Engineer: The target is a Crp/Fnr family transcriptional regulator from Methylorubrum.

Target sequence: MVHLDPIQARPNIRLGSSGETGIGPLLLLIEPDPVVGLDLADALKGAGLRVFGPLPDAASGLTLLPHVSPDYVVIGLLQGDEAGANLIVSLRLRSIPFVAHGSPDATGGVPVDVLLYEPVLAQDVVASVLALPDGRAA

Starting nanobody, numbered sequentially rather than by an antibody scheme: QVQLQESGGGLVQAGGSLRLSCAASGNTFILNVMGWYRQAPGKEREFVAAIARSGSAVYADSVKGRFTISRDNAKNTVYLQMNSLKPEDTAVYYCASITYDYWGQGTQVTVSS

The predicted pose of the binder on its target:
Amino acid sequence: MVHLDPIQARPNIRLGSSGETGIGPLLLLIEPDPVVGLDLADALKGAGLRVFGPLPDAASGLTLLPHVSPDYVVIGLLQGDEAGANLIVSLRLRSIPFVAHGSPDATGGVPVDVLLYEPVLAQDVVASVLALPDGRAA
Amino acid sequence: QVQLQESGGGLVQAGGSLRLSCAASGNTFILNVMGWYRQAPGKEREFVAAIARSGSAVYADSVKGRFTISRDNAKNTVYLQMNSLKPEDTAVYYCASITYDYWGQGTQVTVSS
């Protein structure tokens, strides 16, 4: 019964000052449901990601995307969300890996490589993000 | 080392206003996107507003129309003007440099009913 507290077991760190060359991966989180958003942000941070957000809608994501340049994105899609579809197109054009969650038709017909259907668990979102390609390697 | 220092918190009656400031200091300035978060007692830290160096800003739905984020790039300072305050806005407010994960120590805002 080895139980590792993620906060206490986390060694931190970017491993010494001389070996620290960069900031860990930054994830932009778009989530209209604030309770879901806080749960996801906490789980993603516990997995070692730096999380910006949760932002309340895809339009906010579109506004900040050119300025943030995230390594990953998680999008909670609303039904009929035109801004959500536009955000997905923009992420594809920028080659930014992402995970979407929502109903099967929430993408407005835009292809999505990873779409998780509701109800979604935070652990499934984390697992899907950790399985995304490194934007540099692929 | 970069430091972020919030100021302007305090006690205010419902319906009142406060202006928070976040001054950045240190030998490196990395303020492409700055933001405000808040944490109420017993709750998770939540997003309030963010602003890019260009002035483009986004807001949480709970504060739209009442709060305004702005910045003065020459002074390396970000502001949060909070109007029409409600008891639900009571929280510790934190300033953050989003892309570099720097955080201030927080400033308490208390809105009395």

Analyst: All structures and binding effects here are computed predictions, not experimental findings.

Engineer: Does changing the binder's A to V at position 50, S to D at 54, V to N at 58 and D to M at 101 sacrifice binding strength?

Analyst: Yes, predicted strength falls sharply. In the starting design, our reference, binder A50 rests against target F52, and binder V58 against target S60, T63 and L64. Polar asparagine may suit that partly nonpolar patch poorly, but the variant has no reliable pose, and no replacement is isolated.

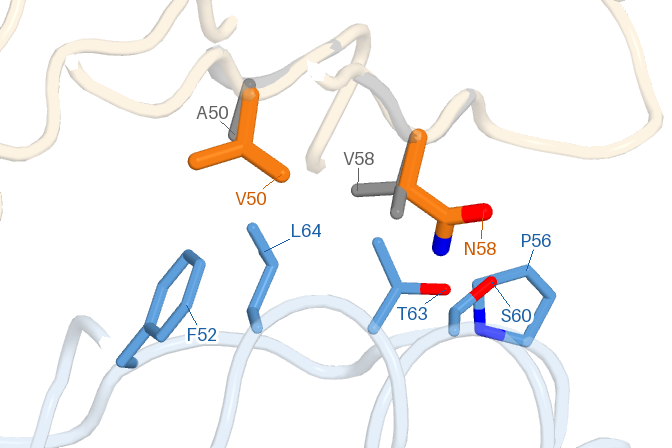
V58N and A50V laid onto the reference pose near target F52, S60, T63 and L64, with old side chains gray, new ones orange and target residues blue. Throughout, dashed lines are the polar contacts of just the one model drawn; only those that persist from model to model count as bonds in the text.

Engineer: Comment on whether N to V at position 32 with A to L at 52 favours binding.

Analyst: The pair strongly disfavours predicted binding. Both original residues meet target H67, with binder N32 hydrogen-bonding to its backbone. Valine's side chain cannot make that bond, a possible cost, though the new contacts are uncertain.

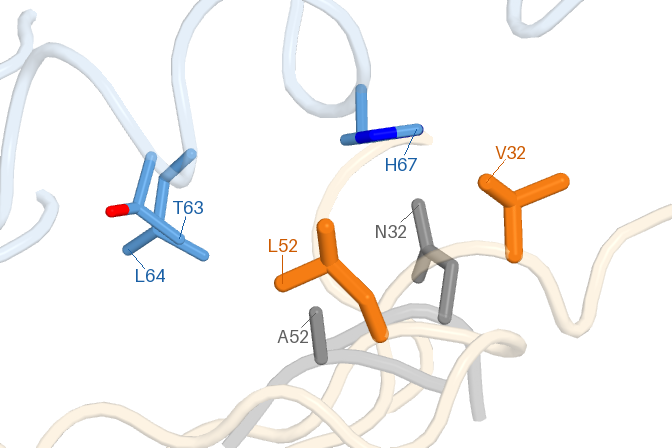
A52L and N32V near target T63, L64 and H67.

Engineer: Could you say whether V to R at position 58 with Y to S at 59 is favourable?

Analyst: No, it is predicted to be very unfavourable. In CDR2, Y59 only grazes target P56, while V58 lies against a target helix. A charge beside target L64 may be costly, but there is no dependable pose to confirm it.

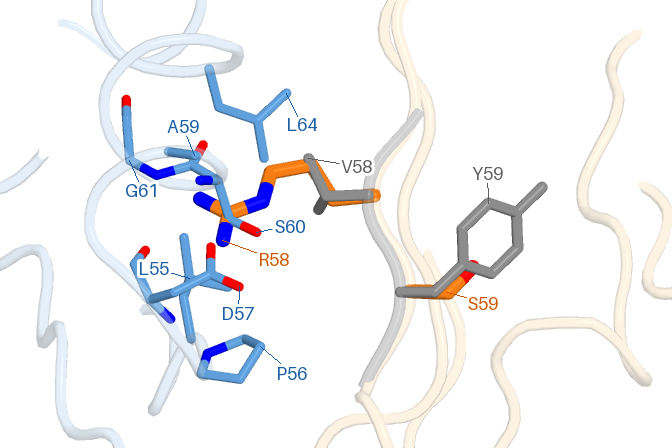
V58R and Y59S laid onto the reference pose near target P56, S60 and L64.

Engineer: Do V to M at position 33, S to M at 56, V to L at 58 and Y to F at 59 affect binding at all?

Analyst: Yes, they greatly weaken modelled binding, leaving the placement unresolved. Binder V33 sits against target H67, and binder S56 brushes target T63 and L64. Longer side chains might crowd these spots; adding nonpolar surface is apparently not enough.

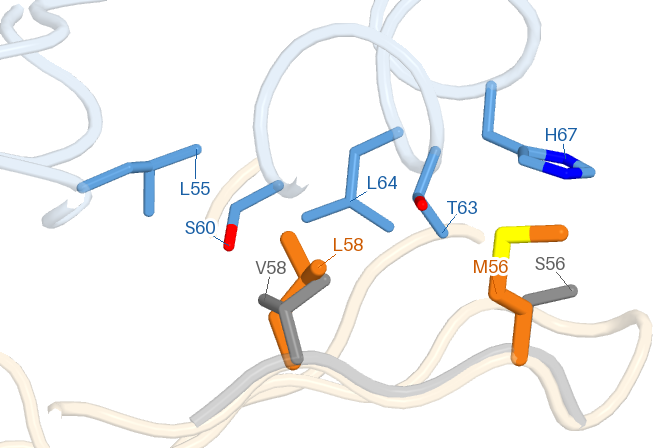
V58L and S56M laid onto the reference pose near target S60, T63 and L64.

Engineer: Does A to W at position 50 with V to Q at 58 sacrifice strength?

Analyst: Yes, a large loss is predicted. Binder A50 already reaches target F52 with just a methyl group, so tryptophan may not fit. Glutamine also makes position 58 more polar. Neither explanation has a trustworthy pose behind it.

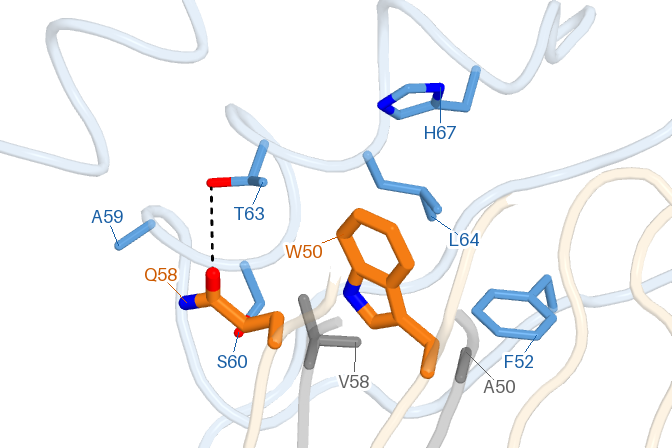
V58Q and A50W near target F52, S60, T63 and L64.

Engineer: Does I to S at position 30 with T to V at 99 favour or disfavour binding?

Analyst: It disfavours predicted binding, and the geometry becomes uncertain. Binder I30 has no lasting target contact. Binder T99 touches target V68 and hydrogen-bonds through its backbone to target R50. Valine could do both, so the contacts don't explain the loss.

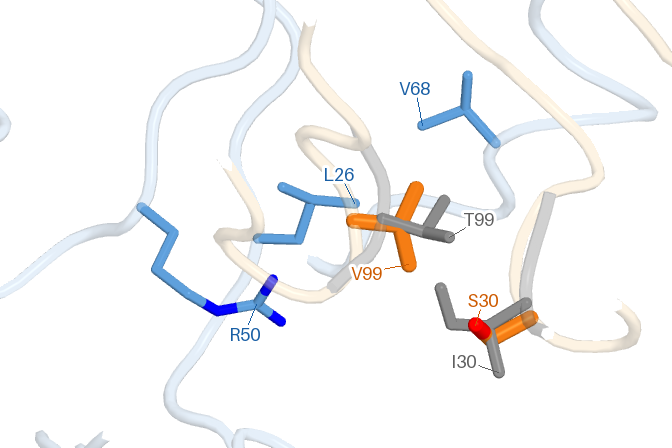
T99V and I30S, shown with target L26, R50 and V68.

Engineer: Is V to S at position 33 with Y to L at 100 a favourable change?

Analyst: No, it is computed to be strongly unfavourable, with no settled pose. Binder Y100 only skims target R50. Serine may give up the nonpolar contact between binder V33 and target H67. The starting design remains the reference.

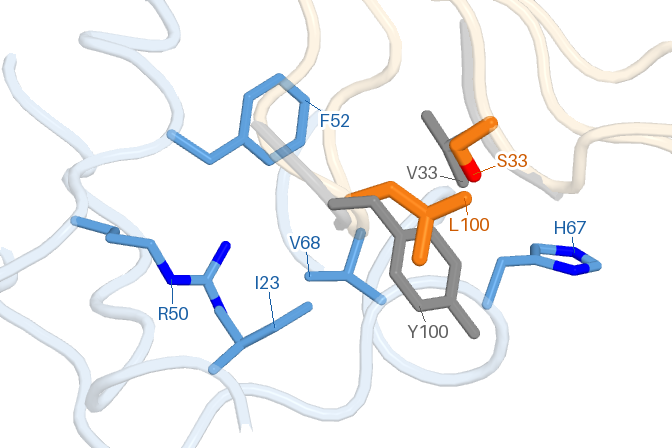
V33S and Y100L laid onto the reference pose near target R50, F52 and H67.

Engineer: Do A to L at position 52, V to W at 58, D to W at 101 and Y to F at 102 do anything to binding?

Analyst: Yes, they greatly strengthen predicted binding, and this variant becomes the reference. Binder L52 keeps target H67 and adds L64. Binder W58 retains valine's helix contacts, reaches target L55 and hydrogen-bonds to target S60. Binder W101 covers target L26 as well as R50, while position 102 still makes no steady contact.

The pose also shifts: binder V33 gains target V68, binder Y37 moves its hydrogen bond from the backbone of target G53 to that of V51, and binder D61 escapes the like charge of target D57. Broader nonpolar contact plausibly helps, but the credit belongs to the set.

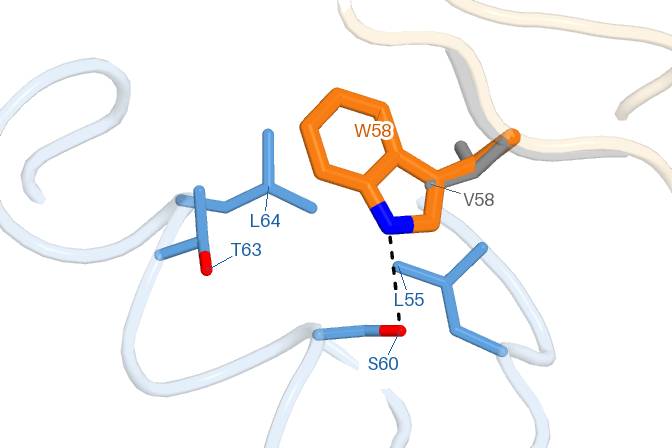
V58W near target L55, S60, T63 and L64, with the old binder laid onto the new pose.

Engineer: Do N to D at position 32, W to V at 58, Y to T at 100 and W to D at 101 sacrifice strength?

Analyst: Yes, predicted strength drops. In a shifted pose, binder positions 32 and 99 lose their hydrogen bonds to target H67. Removing the tryptophans gives up the bond to target S60 and contact with target L26. A salt bridge from binder K64 to target D57 apparently cannot compensate.

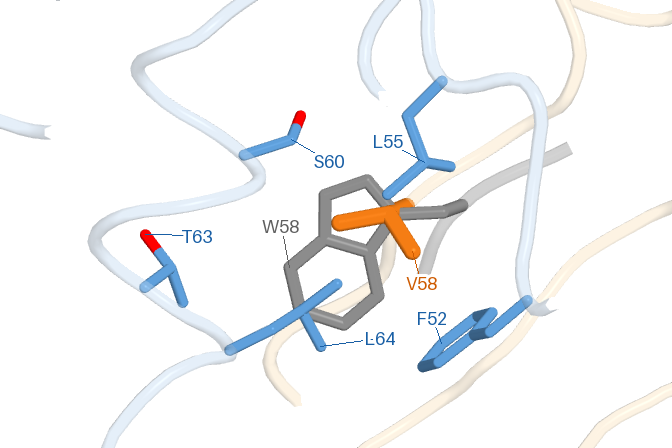
W58V near target L55, S60, T63 and L64.

Engineer: Comment on whether I to R at position 98 with Y to F at 100 favours binding.

Analyst: It heavily disfavours modelled binding. In CDR3, I98 lies against target F52, while Y100 only brushes target P6 and R50. Arginine may be too long or too polar for isoleucine's place, though its own contacts are unresolved.

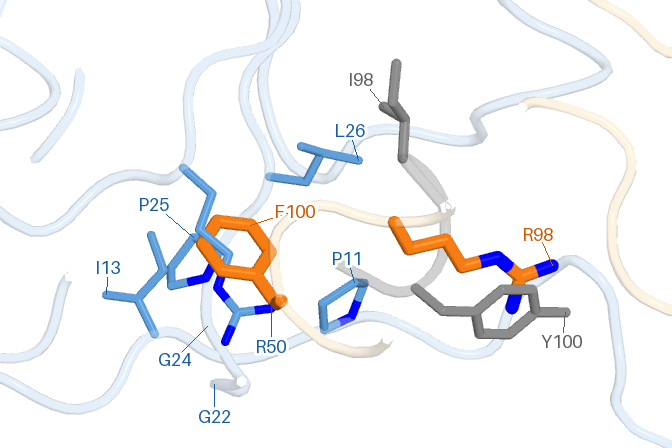
Y100F and I98R laid onto the reference pose near target G22, L26 and R50.

Engineer: Could you say whether I to Y at position 98 with W to Y at 101 is favourable?

Analyst: No, the prediction is very unfavourable and offers no reliable placement. Tyrosine may be too bulky beside target F52, and may cover target L26 and R50 less well than binder W101 does.

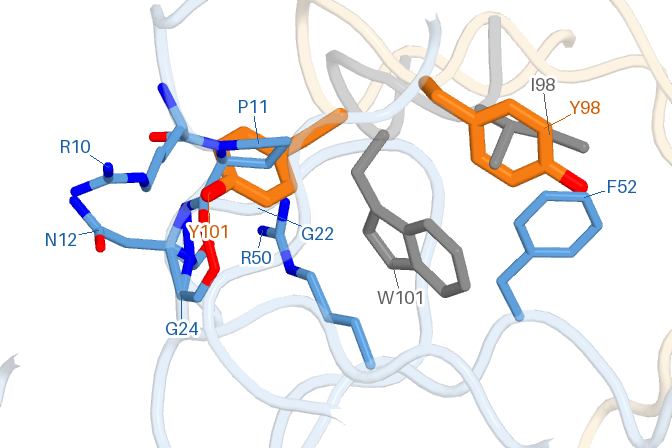
W101Y and I98Y laid onto the reference pose near target R50 and F52.

Engineer: Does T to V at position 99 with F to L at 102 change binding at all?

Analyst: Yes, it strengthens predicted binding, and both replacements enter the reference. As the pose shifts, binder position 99 trades a hydrogen bond to the backbone of target H67 for nonpolar contact with target V68. Binder L102 grazes target L15, G16 and S17, whereas phenylalanine has no steady contact. The same valine appears in an earlier, poorer variant, so its partner replacement or the surrounding interface probably matters.

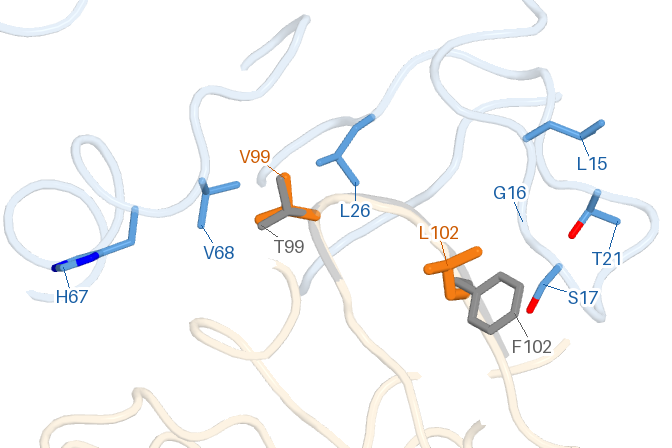
T99V and F102L near target L15, G16, S17, H67 and V68.

Engineer: Do L to M at position 52, I to F at 98, Y to F at 100 and L to F at 102 sacrifice strength?

Analyst: Yes, expected strength falls steeply, and no clear pose emerges. Binder L52's fit against target L64 and H67 may suffer, and a ring again replaces binder I98 beside target F52. Shape may matter there as much as hydrophobicity.

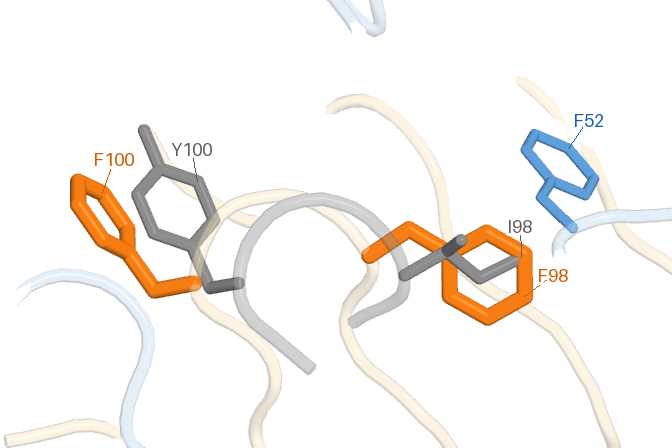
Y100F and I98F laid onto the reference pose, with target F52.

Engineer: Do L to S at position 52, V to L at 99, Y to W at 100 and L to G at 102 favour or disfavour binding?

Analyst: They strongly disfavour predicted binding. Serine probably cannot span target L64 and H67 as binder L52 does, and a larger residue at 99 may crowd target V68. The new arrangement is too uncertain to tell.

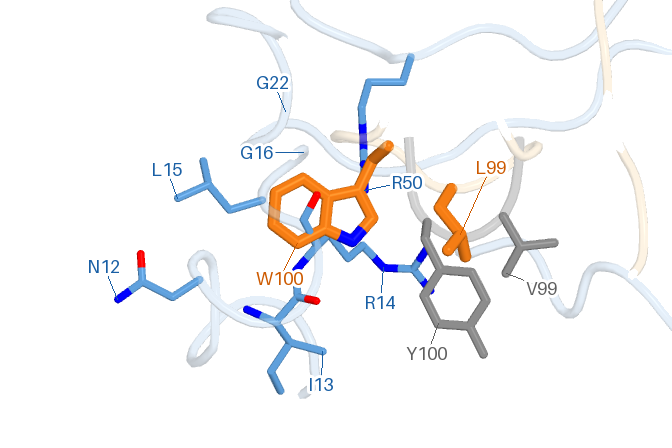
Y100W and V99L laid onto the reference pose near target R14, L15 and R50.

Engineer: Is L to D at position 52 with L to F at 102 favourable?

Analyst: No, it is predicted to be very unfavourable, without a dependable pose. Binder F102 is tolerated in an earlier reference, so suspicion falls on aspartate, which would put a charge where leucine meets target L64 and H67.

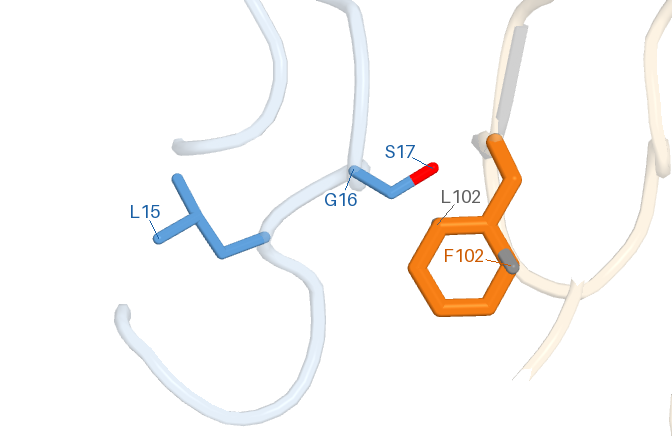
L102F laid onto the reference pose near target L15, G16 and S17.

Engineer: Which design is best overall?

Analyst: The current reference, predicted to bind far better than the start. It carries A to L at position 52, V to W at 58, T to V at 99, D to W at 101 and Y to L at 102.

Final sequence: QVQLQESGGGLVQAGGSLRLSCAASGNTFILNVMGWYRQAPGKEREFVAAILRSGSAWYADSVKGRFTISRDNAKNTVYLQMNSLKPEDTAVYYCASIVYWLWGQGTQVTVSS

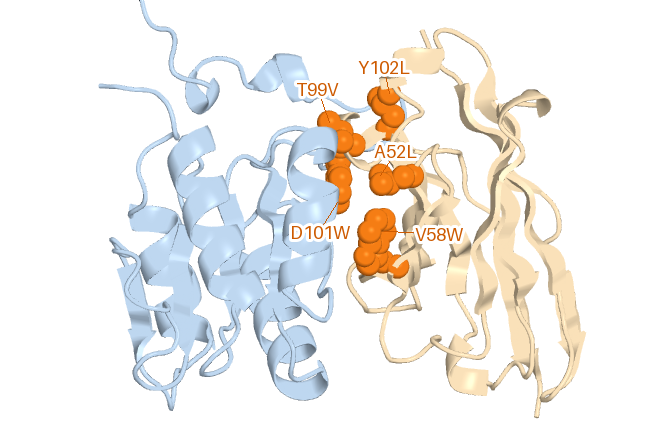
The final complex, with the target pale blue, the binder pale orange and side chains that differ from the start as orange spheres.

Engineer: What does this target want from a binder?

Analyst: The predictions favour well-fitted nonpolar contact. On the binder, that means leucine at 52 against target L64 and H67, tryptophan at 58 across target S60, T63 and L64, valine at 99 against target V68, and tryptophan at 101 over target T21, L26 and R50. They also favour keeping binder V33, F47, A50 and I98 around target F52, and the hydrogen bonds from binder N32 and Y37.

They argue against enlarging binder positions 50 or 98, and against strongly polar or charged side chains at 52 or 58. Every variant combines replacements, so these preferences are inferences, best supported together.